A nanobody against a glutaredoxin-like protein

The target is a glutaredoxin-like protein from Ustilaginales, possibly a single domain of it: MRLTQSLLNAVRSASKPAQLMLYTGTDCQLCDVMKIEIQKVALTHPIQLSTYNIRDDSLPDVQHWRRRYQYDIPVLHLDGNGRF

The starting nanobody, numbered sequentially along its chain: QVQLQESGGGLVQAGGSLRLSCAASGGIVSILSLGWFRQAPGKEREFVAASEWRTGRPYYADSVRGRFTISRDNAKNTVYLEMNSLKPEDTAVYYCAAAVGLYGIRKLGYVEYFWGQGTQVTVSS

Modelled complex:
């Protein structure tokens, strides 16, 4: 998939370790695929991955992020920037 | 901290079958996925299959889809890879791979990755 190569290229020029935030959701197959793509990149480049589950009602600000991203997940930010 | 124990590798004739297993242990709080990568001599390590841990939903590389089956035993934190219709190009060291979630500040999920020692699979023609 072209996405893996794009992510790898971006991580190579990012912070070391690259800081990734993945906005994800329960029962999101595309989010699972994105997590696998990130795991492939972790083989060769230092990354630090954090996740935010917009479908987890226990999170205090979740309604804000759900409204913002519910039709767009997976949403990946690199070093604080939305890119993927 | 997290330990991955692989077993089931070996030598098999083309067209044959093998079953790999990988058990995760060592203070595991939140497995996100368990799966398999492989590395043939002189090649980069590549994804084979993974089980998303909450649902058990499988994901496969295109090269193995239809021939390999990943499954899990949730109670034992164990994943299995049933490899059928093996080809010489499946020859590789197979590494168990885990993604593990940790709670962070503001309930962010932090992810750490762990790898097994590898088990050799050799498919002769």
């Amino acid at each position: 998939m072209r996405l893996t190569q794009s992510l790898l290229n971006a991580v190579r020029s990012a912070s070391k370790p690259a800081q990734l935030m993945l906005y994800t959701g329960t029962d999101c197959q595309l989010c699972d695929v994105m997590k696998i793509e990130i795991q492939k990149v972790a083989l060769t480049h230092p990354i630090q991955l954090s996740t935010y589950n917009i479908r987890d009602d226990s999170l205090p600000d979740v309604q804000h992020w759900r409204r913002r991203y519910q039709y767009d997940i997976p949403v990946l930010h690199l070093d604080g920037n939305g890119r993927f | 901290q997290v330990q991955l124990q692989e077993s089931g590798g070996g030598l098999v004739q083309a067209g044959g079958s093998l079953r790999l297993s990988c058990a995760a242990s060592g203070g595991i709080v939140s497995i996100l996925s368990l799966g398999w990568f492989r590395q043939a001599p002189g090649k980069e390590r590549e994804f084979v299959a993974a089980s998303e841990w909450r649902t058990g939903r499988p994901y496969y590389a295109d090269s193995v889809r239809g021939r390999f089956t990943i499954s899990r035993d949730n109670a034992k934190n164990t994943v299995y890879l049933e490899m059928n219709s093996l080809k010489p190009e499946d020859t590789a060291v197979y590494y168990c791979a885990a993604a593990v979630g940790l709670y962070g500040i503001r309930k962010l999920g932090y992810v750490e990755y762990f790898w097994g020692q590898g088990t050799q699979v050799t498919v002769s023609s």

All structures and effects on binding described here come from computation, not experiment.

What happens on changing the binder's glutamate 52 to leucine and arginine 54 to phenylalanine? In CDR2, Glu52 lies against the target's like-charged Asp32, and Arg54 forms a salt bridge with target Asp27. The mutant ranks far lower than the starting design, the first incumbent, and has no reliable pose. Two greasy side chains may suit this acidic patch poorly.

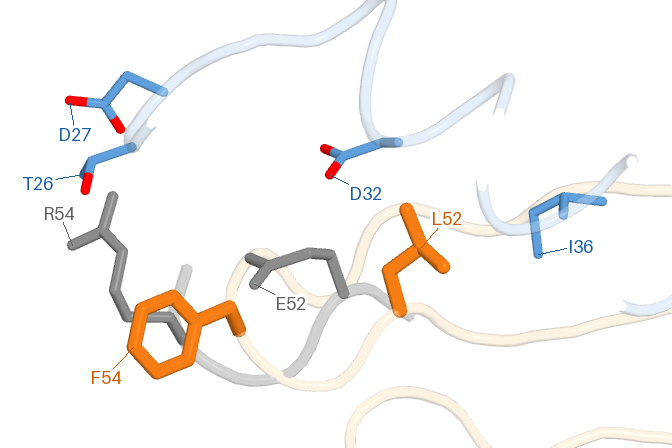
Glutamate 52 to leucine and arginine 54 to phenylalanine, with old side chains gray, new ones orange, and target Thr26, Asp27, Asp32 and Ile36 blue. Only one of the repeated predictions is pictured each time, with dashes for its possible hydrogen bonds; a bond that most other predictions lack is treated as absent in the text.

How does the binder fare with arginine 57 to glutamate and tyrosine 113 to glycine? Arg57, in CDR2, hydrogen-bonds to target Gln29; Tyr113, in CDR3, rests on target Gln39, Ala42 and Ile47. By the model, binding is far less likely, and no pose is trustworthy. Added negative charge near the target's aspartates or the missing ring could be responsible.

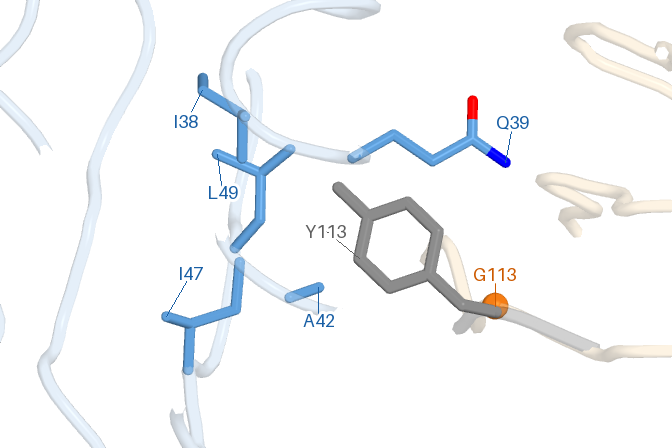
Tyrosine 113 to glycine, overlaid on the incumbent's pose, with target Gln39, Ala42 and Ile47.

What about leucine 108 to isoleucine with tyrosine 113 to leucine? The binder's Leu108, in CDR3, contacts target Met21 and Tyr52, while Tyr113 lies on the target's helix at Gln39 and Ala42. This mutant ranks far below the incumbent and cannot be placed confidently. Both positions stay hydrophobic, so shape may matter too.

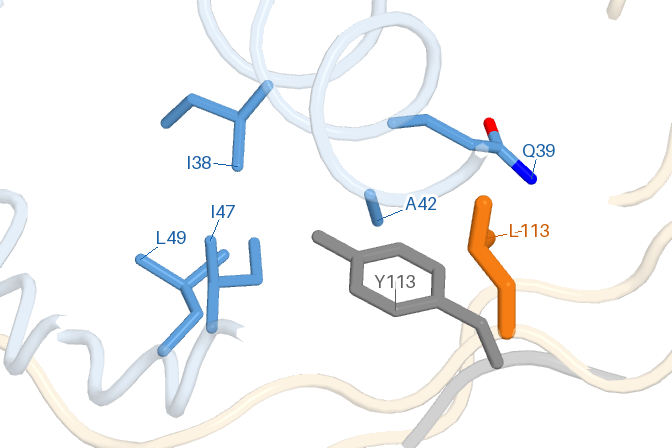
Tyrosine 113 to leucine, overlaid on the incumbent's pose, with target Gln39, Ala42 and Ile47.

What follows from tyrosine 59 to tryptophan and tyrosine 113 to arginine? The binder's Tyr59, in CDR2, hydrogen-bonds to target Asp32 and covers Val33 and Ile36; Tyr113 meets target Gln39, Ala42 and Ile47. The ranking falls steeply, with the pose unresolved. Tryptophan lacks the hydroxyl, and arginine brings charge to a partly nonpolar site; either may hurt.

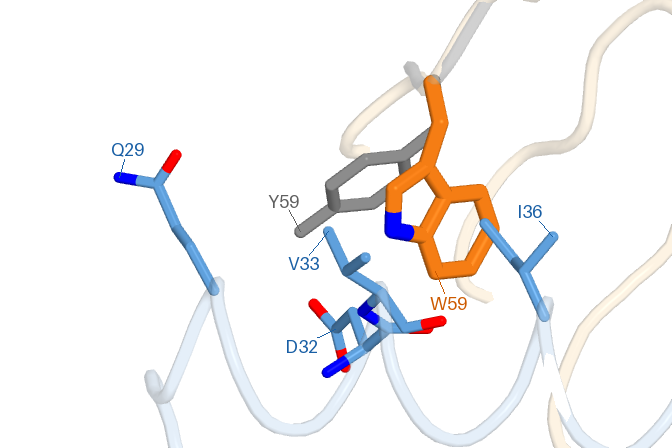
Tyrosine 59 to tryptophan, overlaid on the incumbent's pose, with target Asp32, Val33 and Ile36.

How do arginine 57 to histidine and tyrosine 59 to lysine compare? The original binder residues hydrogen-bond to target Gln29 and Asp32, respectively. The model finds the mutant much less likely to bind and gives no dependable arrangement. Histidine's shorter reach or the loss of the tyrosine ring might explain it.

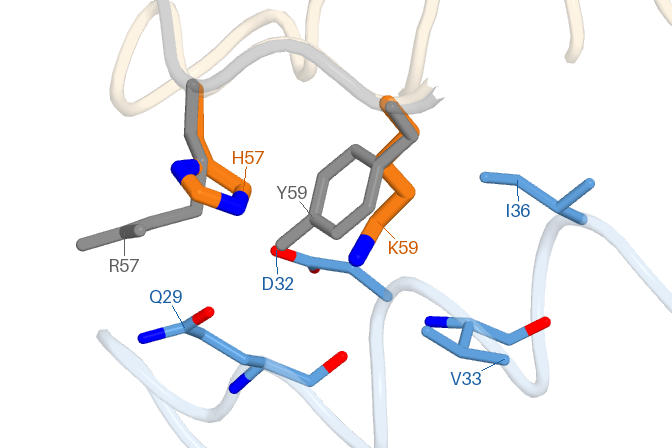
Arginine 57 to histidine and tyrosine 59 to lysine, overlaid on the incumbent's pose, with target Gln29 and Asp32.

And arginine 57 to tyrosine with tyrosine 59 to alanine? Together, the outgoing binder residues cover the target's helix from Gln29 to Ile36. The mutant ranks far lower, its placement uncertain. Alanine probably leaves Val33 and Ile36 uncovered, and a ring at 57 evidently does not rescue the pair.

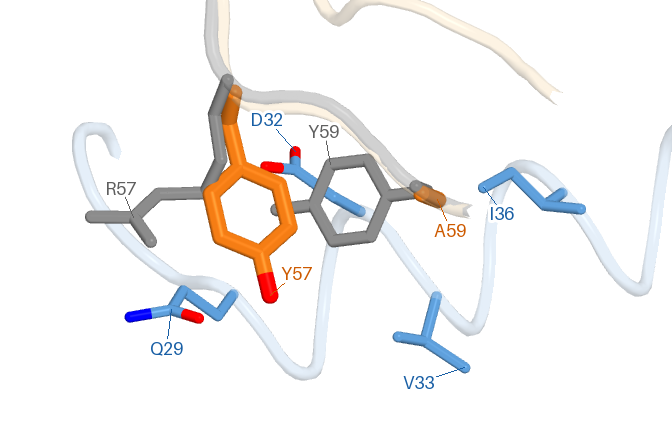
Arginine 57 to tyrosine and tyrosine 59 to alanine, overlaid on the incumbent's pose, with target Gln29, Val33 and Ile36.

Where do arginine 54 to lysine and glycine 109 to asparagine lead? The binder's Arg54 pairs with target Asp27, and Gly109, in CDR3, hydrogen-bonds through its backbone to Thr51 on a target strand. The mutant ranks higher and becomes the incumbent, carrying both replacements forward. Lys54 now touches target Thr26, and Arg57 takes over the salt bridge to Asp27. Asn109 keeps the backbone-to-backbone bond, while Leu108 gains contact with target Ser50. These rearrangements may explain the gain, but neither replacement can be credited alone.

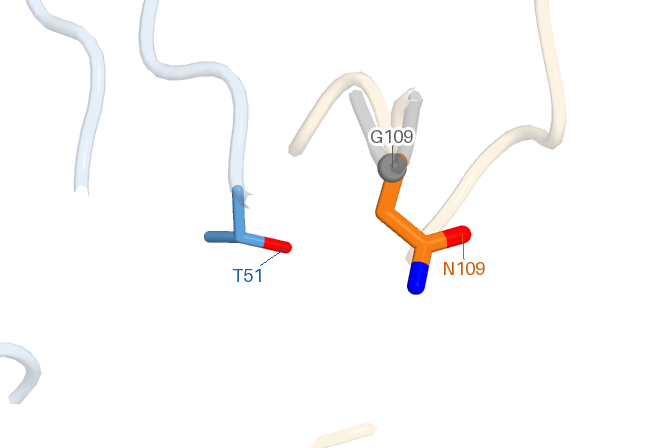
Glycine 109 to asparagine, with target Thr51.

What is the effect of asparagine 109 to phenylalanine and tyrosine 113 to phenylalanine? The binder's Asn109 bonds to the backbone of target Thr51, and Tyr113 now touches Gln39 and Ala42. Predicted binding is far less likely, with no convincing pose. Bulk at 109 or the lost hydroxyl at 113 could be the cause.

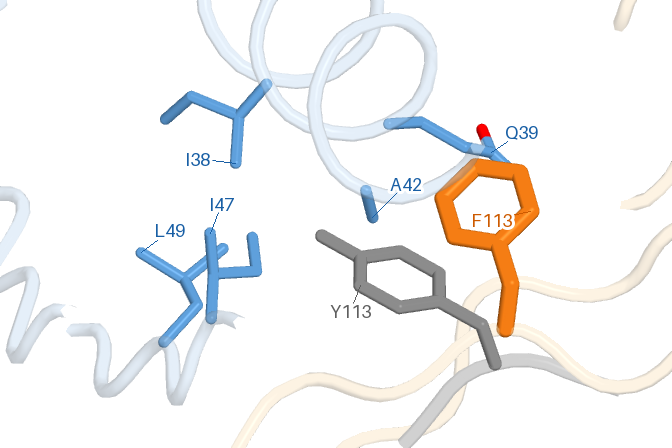
Tyrosine 113 to phenylalanine, overlaid on the incumbent's pose, with target Gln39 and Ala42.

How do threonine 55 to tyrosine and arginine 57 to tyrosine perform? The binder's Thr55, in CDR2, rests against target Asp27, which also forms a salt bridge with Arg57. The mutant ranks far lower. Tyr55 reaches both Thr26 and Asp27, but Tyr57 only grazes target Gln29, and Lys54 loses Thr26. The missing salt bridge plausibly outweighs the added packing.

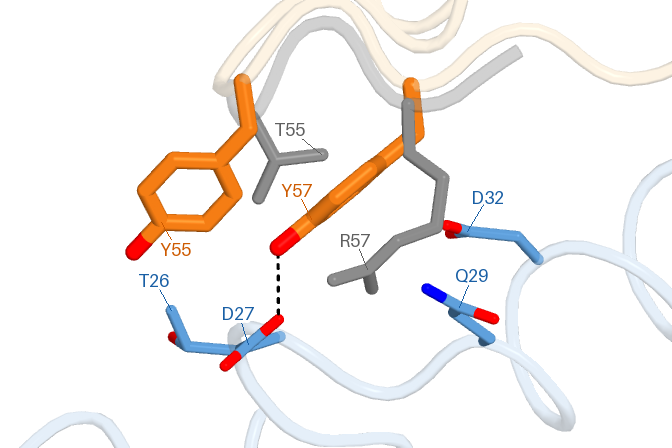
Threonine 55 to tyrosine and arginine 57 to tyrosine, with target Thr26, Asp27 and Gln29.

What comes of arginine 57 to lysine and tyrosine 59 to methionine? The binder's Arg57 pairs with target Asp27, and Tyr59 hydrogen-bonds to Asp32. By the model, this mutant is far less likely to bind. Lys57 switches to Asp32, while Met59 keeps the packing without the hydrogen bond. In the binder's framework, Trp115 gains target Gln39, but Phe37 loses Leu43 and Phe47 loses Lys40; Glu52 also leaves Asp32. Charge and packing alone seem insufficient to hold the binder's position.

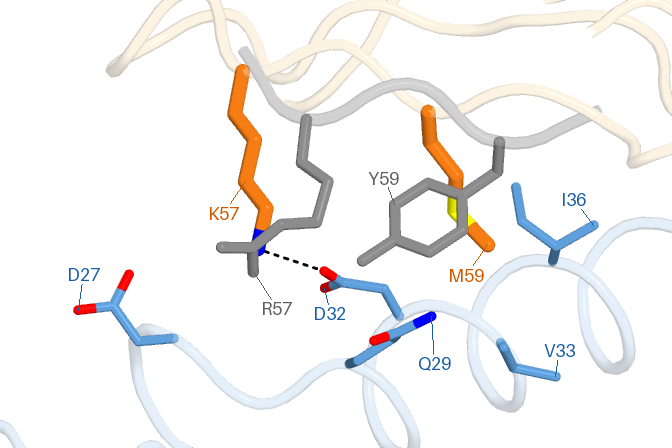
Arginine 57 to lysine and tyrosine 59 to methionine, with target Asp27, Asp32, Val33 and Ile36.

What about arginine 57 to isoleucine with valine 111 to aspartate? The binder's Arg57 engages target Asp27, while Val111, in CDR3, lies against target Leu49 and bonds to its backbone. The mutant falls far down the ranking and lacks a credible pose. Isoleucine cannot form a salt bridge, and aspartate probably suits a leucine neighbor poorly.

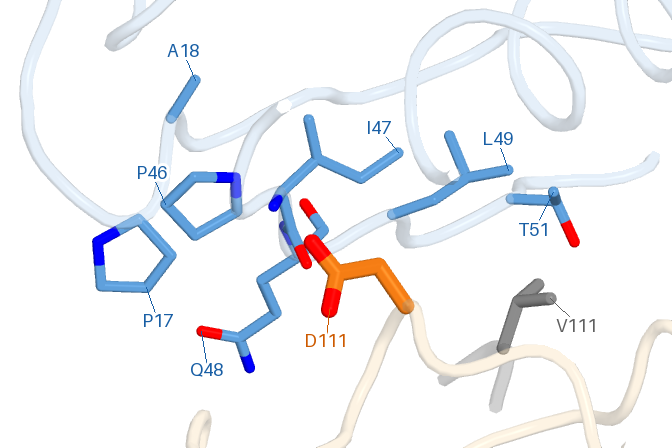
Valine 111 to aspartate, overlaid on the incumbent's pose, with target Ile47, Gln48 and Leu49.

How does asparagine 109 to proline combine with valine 111 to aspartate? These binder positions pair with the target strand's backbone at Thr51 and Leu49. Binding is much less likely by the model, which settles on no pose. Proline has no backbone NH and restricts the chain, so it may disturb the pairing, in addition to any cost of aspartate.

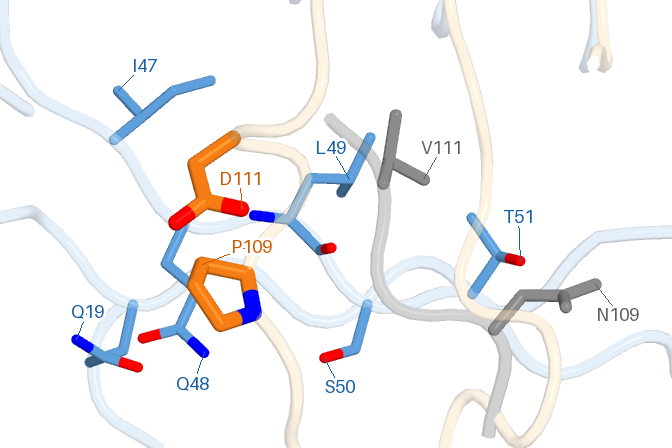
Asparagine 109 to proline and valine 111 to aspartate, overlaid on the incumbent's pose, with target Leu49 and Thr51.

What results from glutamate 52 to tyrosine and arginine 57 to glutamate? The binder's Glu52 adjoins target Asp32, and Arg57 pairs with Asp27. The mutant ranks far lower and cannot be positioned reliably. One possible repulsion is removed, but Glu57 may create another where the salt bridge was.

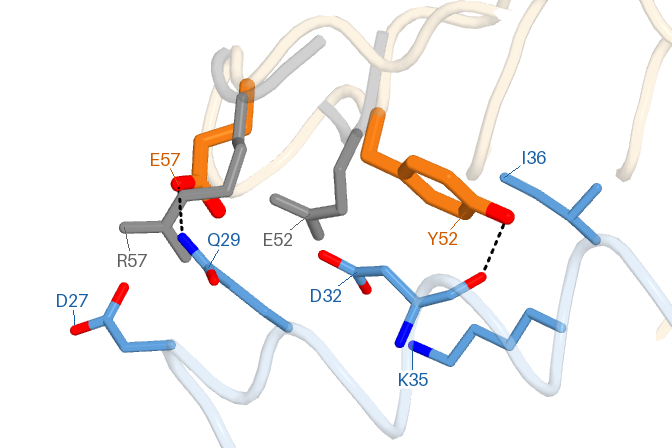
Glutamate 52 to tyrosine and arginine 57 to glutamate, with target Asp27, Gln29 and Asp32.

How do glutamate 52 to aspartate and tyrosine 113 to glutamate fare? The binder's Glu52 touches target Asp32, and Tyr113 touches Gln39 and Ala42. Again the ranking drops sharply, leaving the pose in doubt. Position 52 keeps its charge, so the lost ring is a natural suspect, though the shorter acid may contribute.

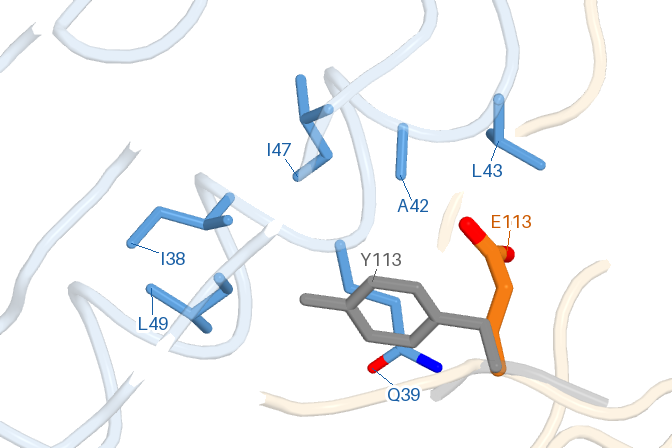
Tyrosine 113 to glutamate, overlaid on the incumbent's pose, with target Gln39 and Ala42.

And lysine 54 to phenylalanine with tyrosine 113 to aspartate? The binder's Lys54 contacts target Thr26, while Tyr113 lies over Gln39 and Ala42. The model makes binding far less likely and offers no firm pose. Losing either the positive charge near the acidic loop or the ring on the helix could account for this.

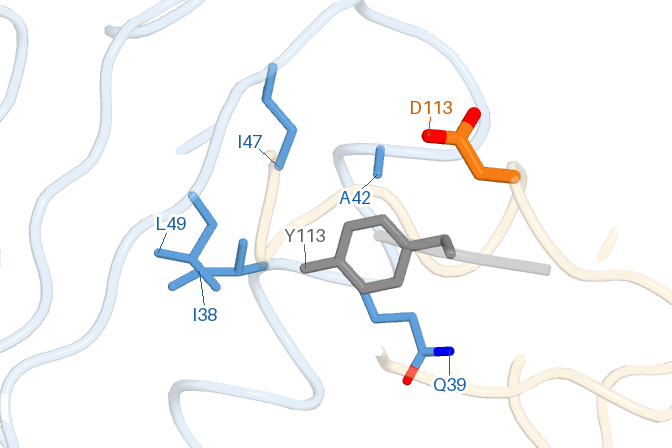
Tyrosine 113 to aspartate, overlaid on the incumbent's pose, with target Gln39 and Ala42.

What happens with threonine 55 to isoleucine and alanine 99 to serine? The binder's Thr55 touches target Asp27, and Ala99, in CDR3, just brushes Gln39. This mutant ranks higher and takes over as incumbent with both replacements. Ile55 reaches Thr26 as well as Asp27, while Ser99 remains marginal. Tyr55 made those contacts too, but in a mutant lacking Arg57. Extra packing beside an intact salt bridge may help, although serine's share is unknown.

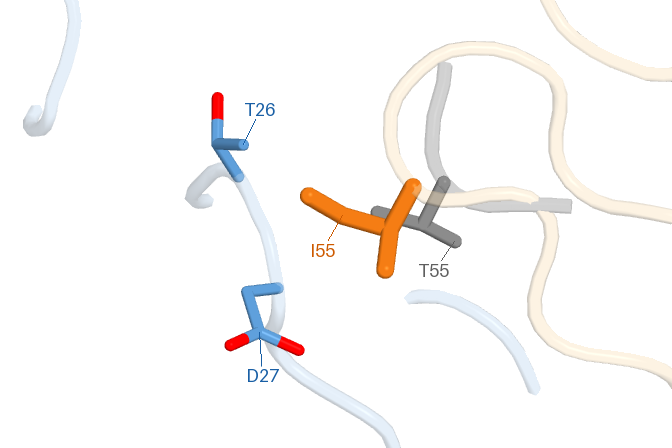
Threonine 55 to isoleucine, with target Thr26 and Asp27.

What do alanine 98 to tyrosine and leucine 108 to isoleucine do? In the binder's CDR3, Ala98 scarcely meets target Gln39, while Leu108 rests on Met21, Ser50 and Tyr52. The mutant ranks far lower, without a secure pose. Tyrosine may crowd its surroundings, or isoleucine's branching may fit the strands poorly.

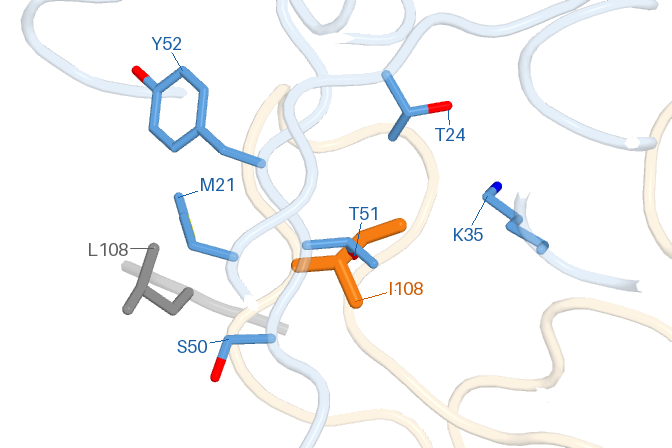
Leucine 108 to isoleucine, overlaid on the incumbent's pose, with target Met21, Ser50 and Tyr52.

How do serine 99 to threonine and asparagine 109 to aspartate compare? The binder's Ser99 grazes target Gln39, and Asn109 bonds to the backbone of Thr51. The mutant ranks about level, so the incumbent stays. Thr99 makes fuller contact with Gln39 and Asp109 keeps the backbone bond, but binder Lys107 loses target Pro60. A bond made by the backbone plausibly tolerates this similarly sized side chain.

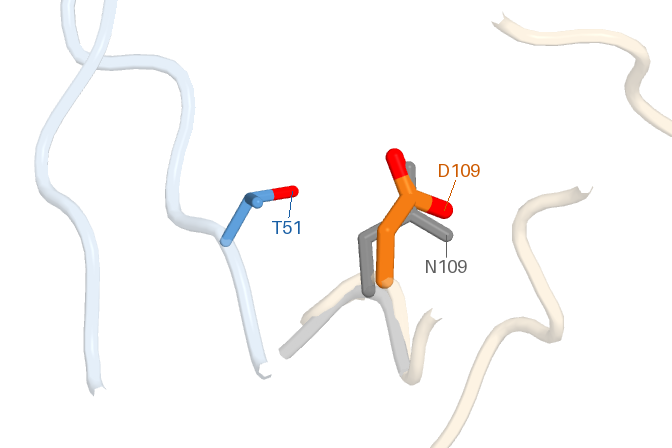
Asparagine 109 to aspartate, with target Thr51.

The best design overall carries arginine 54 to lysine, threonine 55 to isoleucine, alanine 99 to serine and glycine 109 to asparagine. It ranks far higher than the start, with moderate confidence in its predicted interface.

Its sequence: QVQLQESGGGLVQAGGSLRLSCAASGGIVSILSLGWFRQAPGKEREFVAASEWKIGRPYYADSVRGRFTISRDNAKNTVYLEMNSLKPEDTAVYYCAASVGLYGIRKLNYVEYFWGQGTQVTVSS

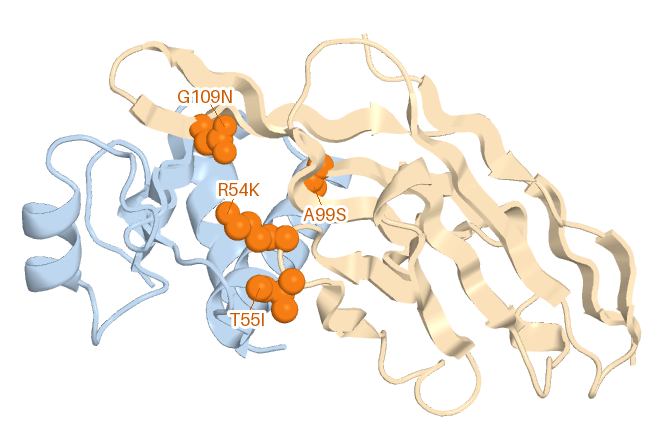
The final complex, target pale blue and binder pale orange, with side chains that differ from the start as orange spheres.

Against the target's acidic patch, the predictions favor a binder with Arg57 pairing with Asp27, Tyr59 bonding to Asp32 and covering Val33 and Ile36, and Lys54 and Ile55 beside Thr26. Along the target's strand, they favor backbone pairing through positions 109 and 111, a compact asparagine or aspartate at 109, and hydrophobic Leu108 and Val111. Binder Tyr113 and the untested framework residues Phe37, Arg45, Phe47 and Trp115 cover the target's helix from Ile36 to Leu43.

The predictions argue against replacing the binder's Arg57, Tyr59, Leu108 or Tyr113, even conservatively, and against rings at 54 or 98, proline or phenylalanine at 109, and aspartate at 111. No mutant replacing Glu52 helps, despite its like-charged neighbor. Because every replacement comes paired with another, each of these preferences remains an inference.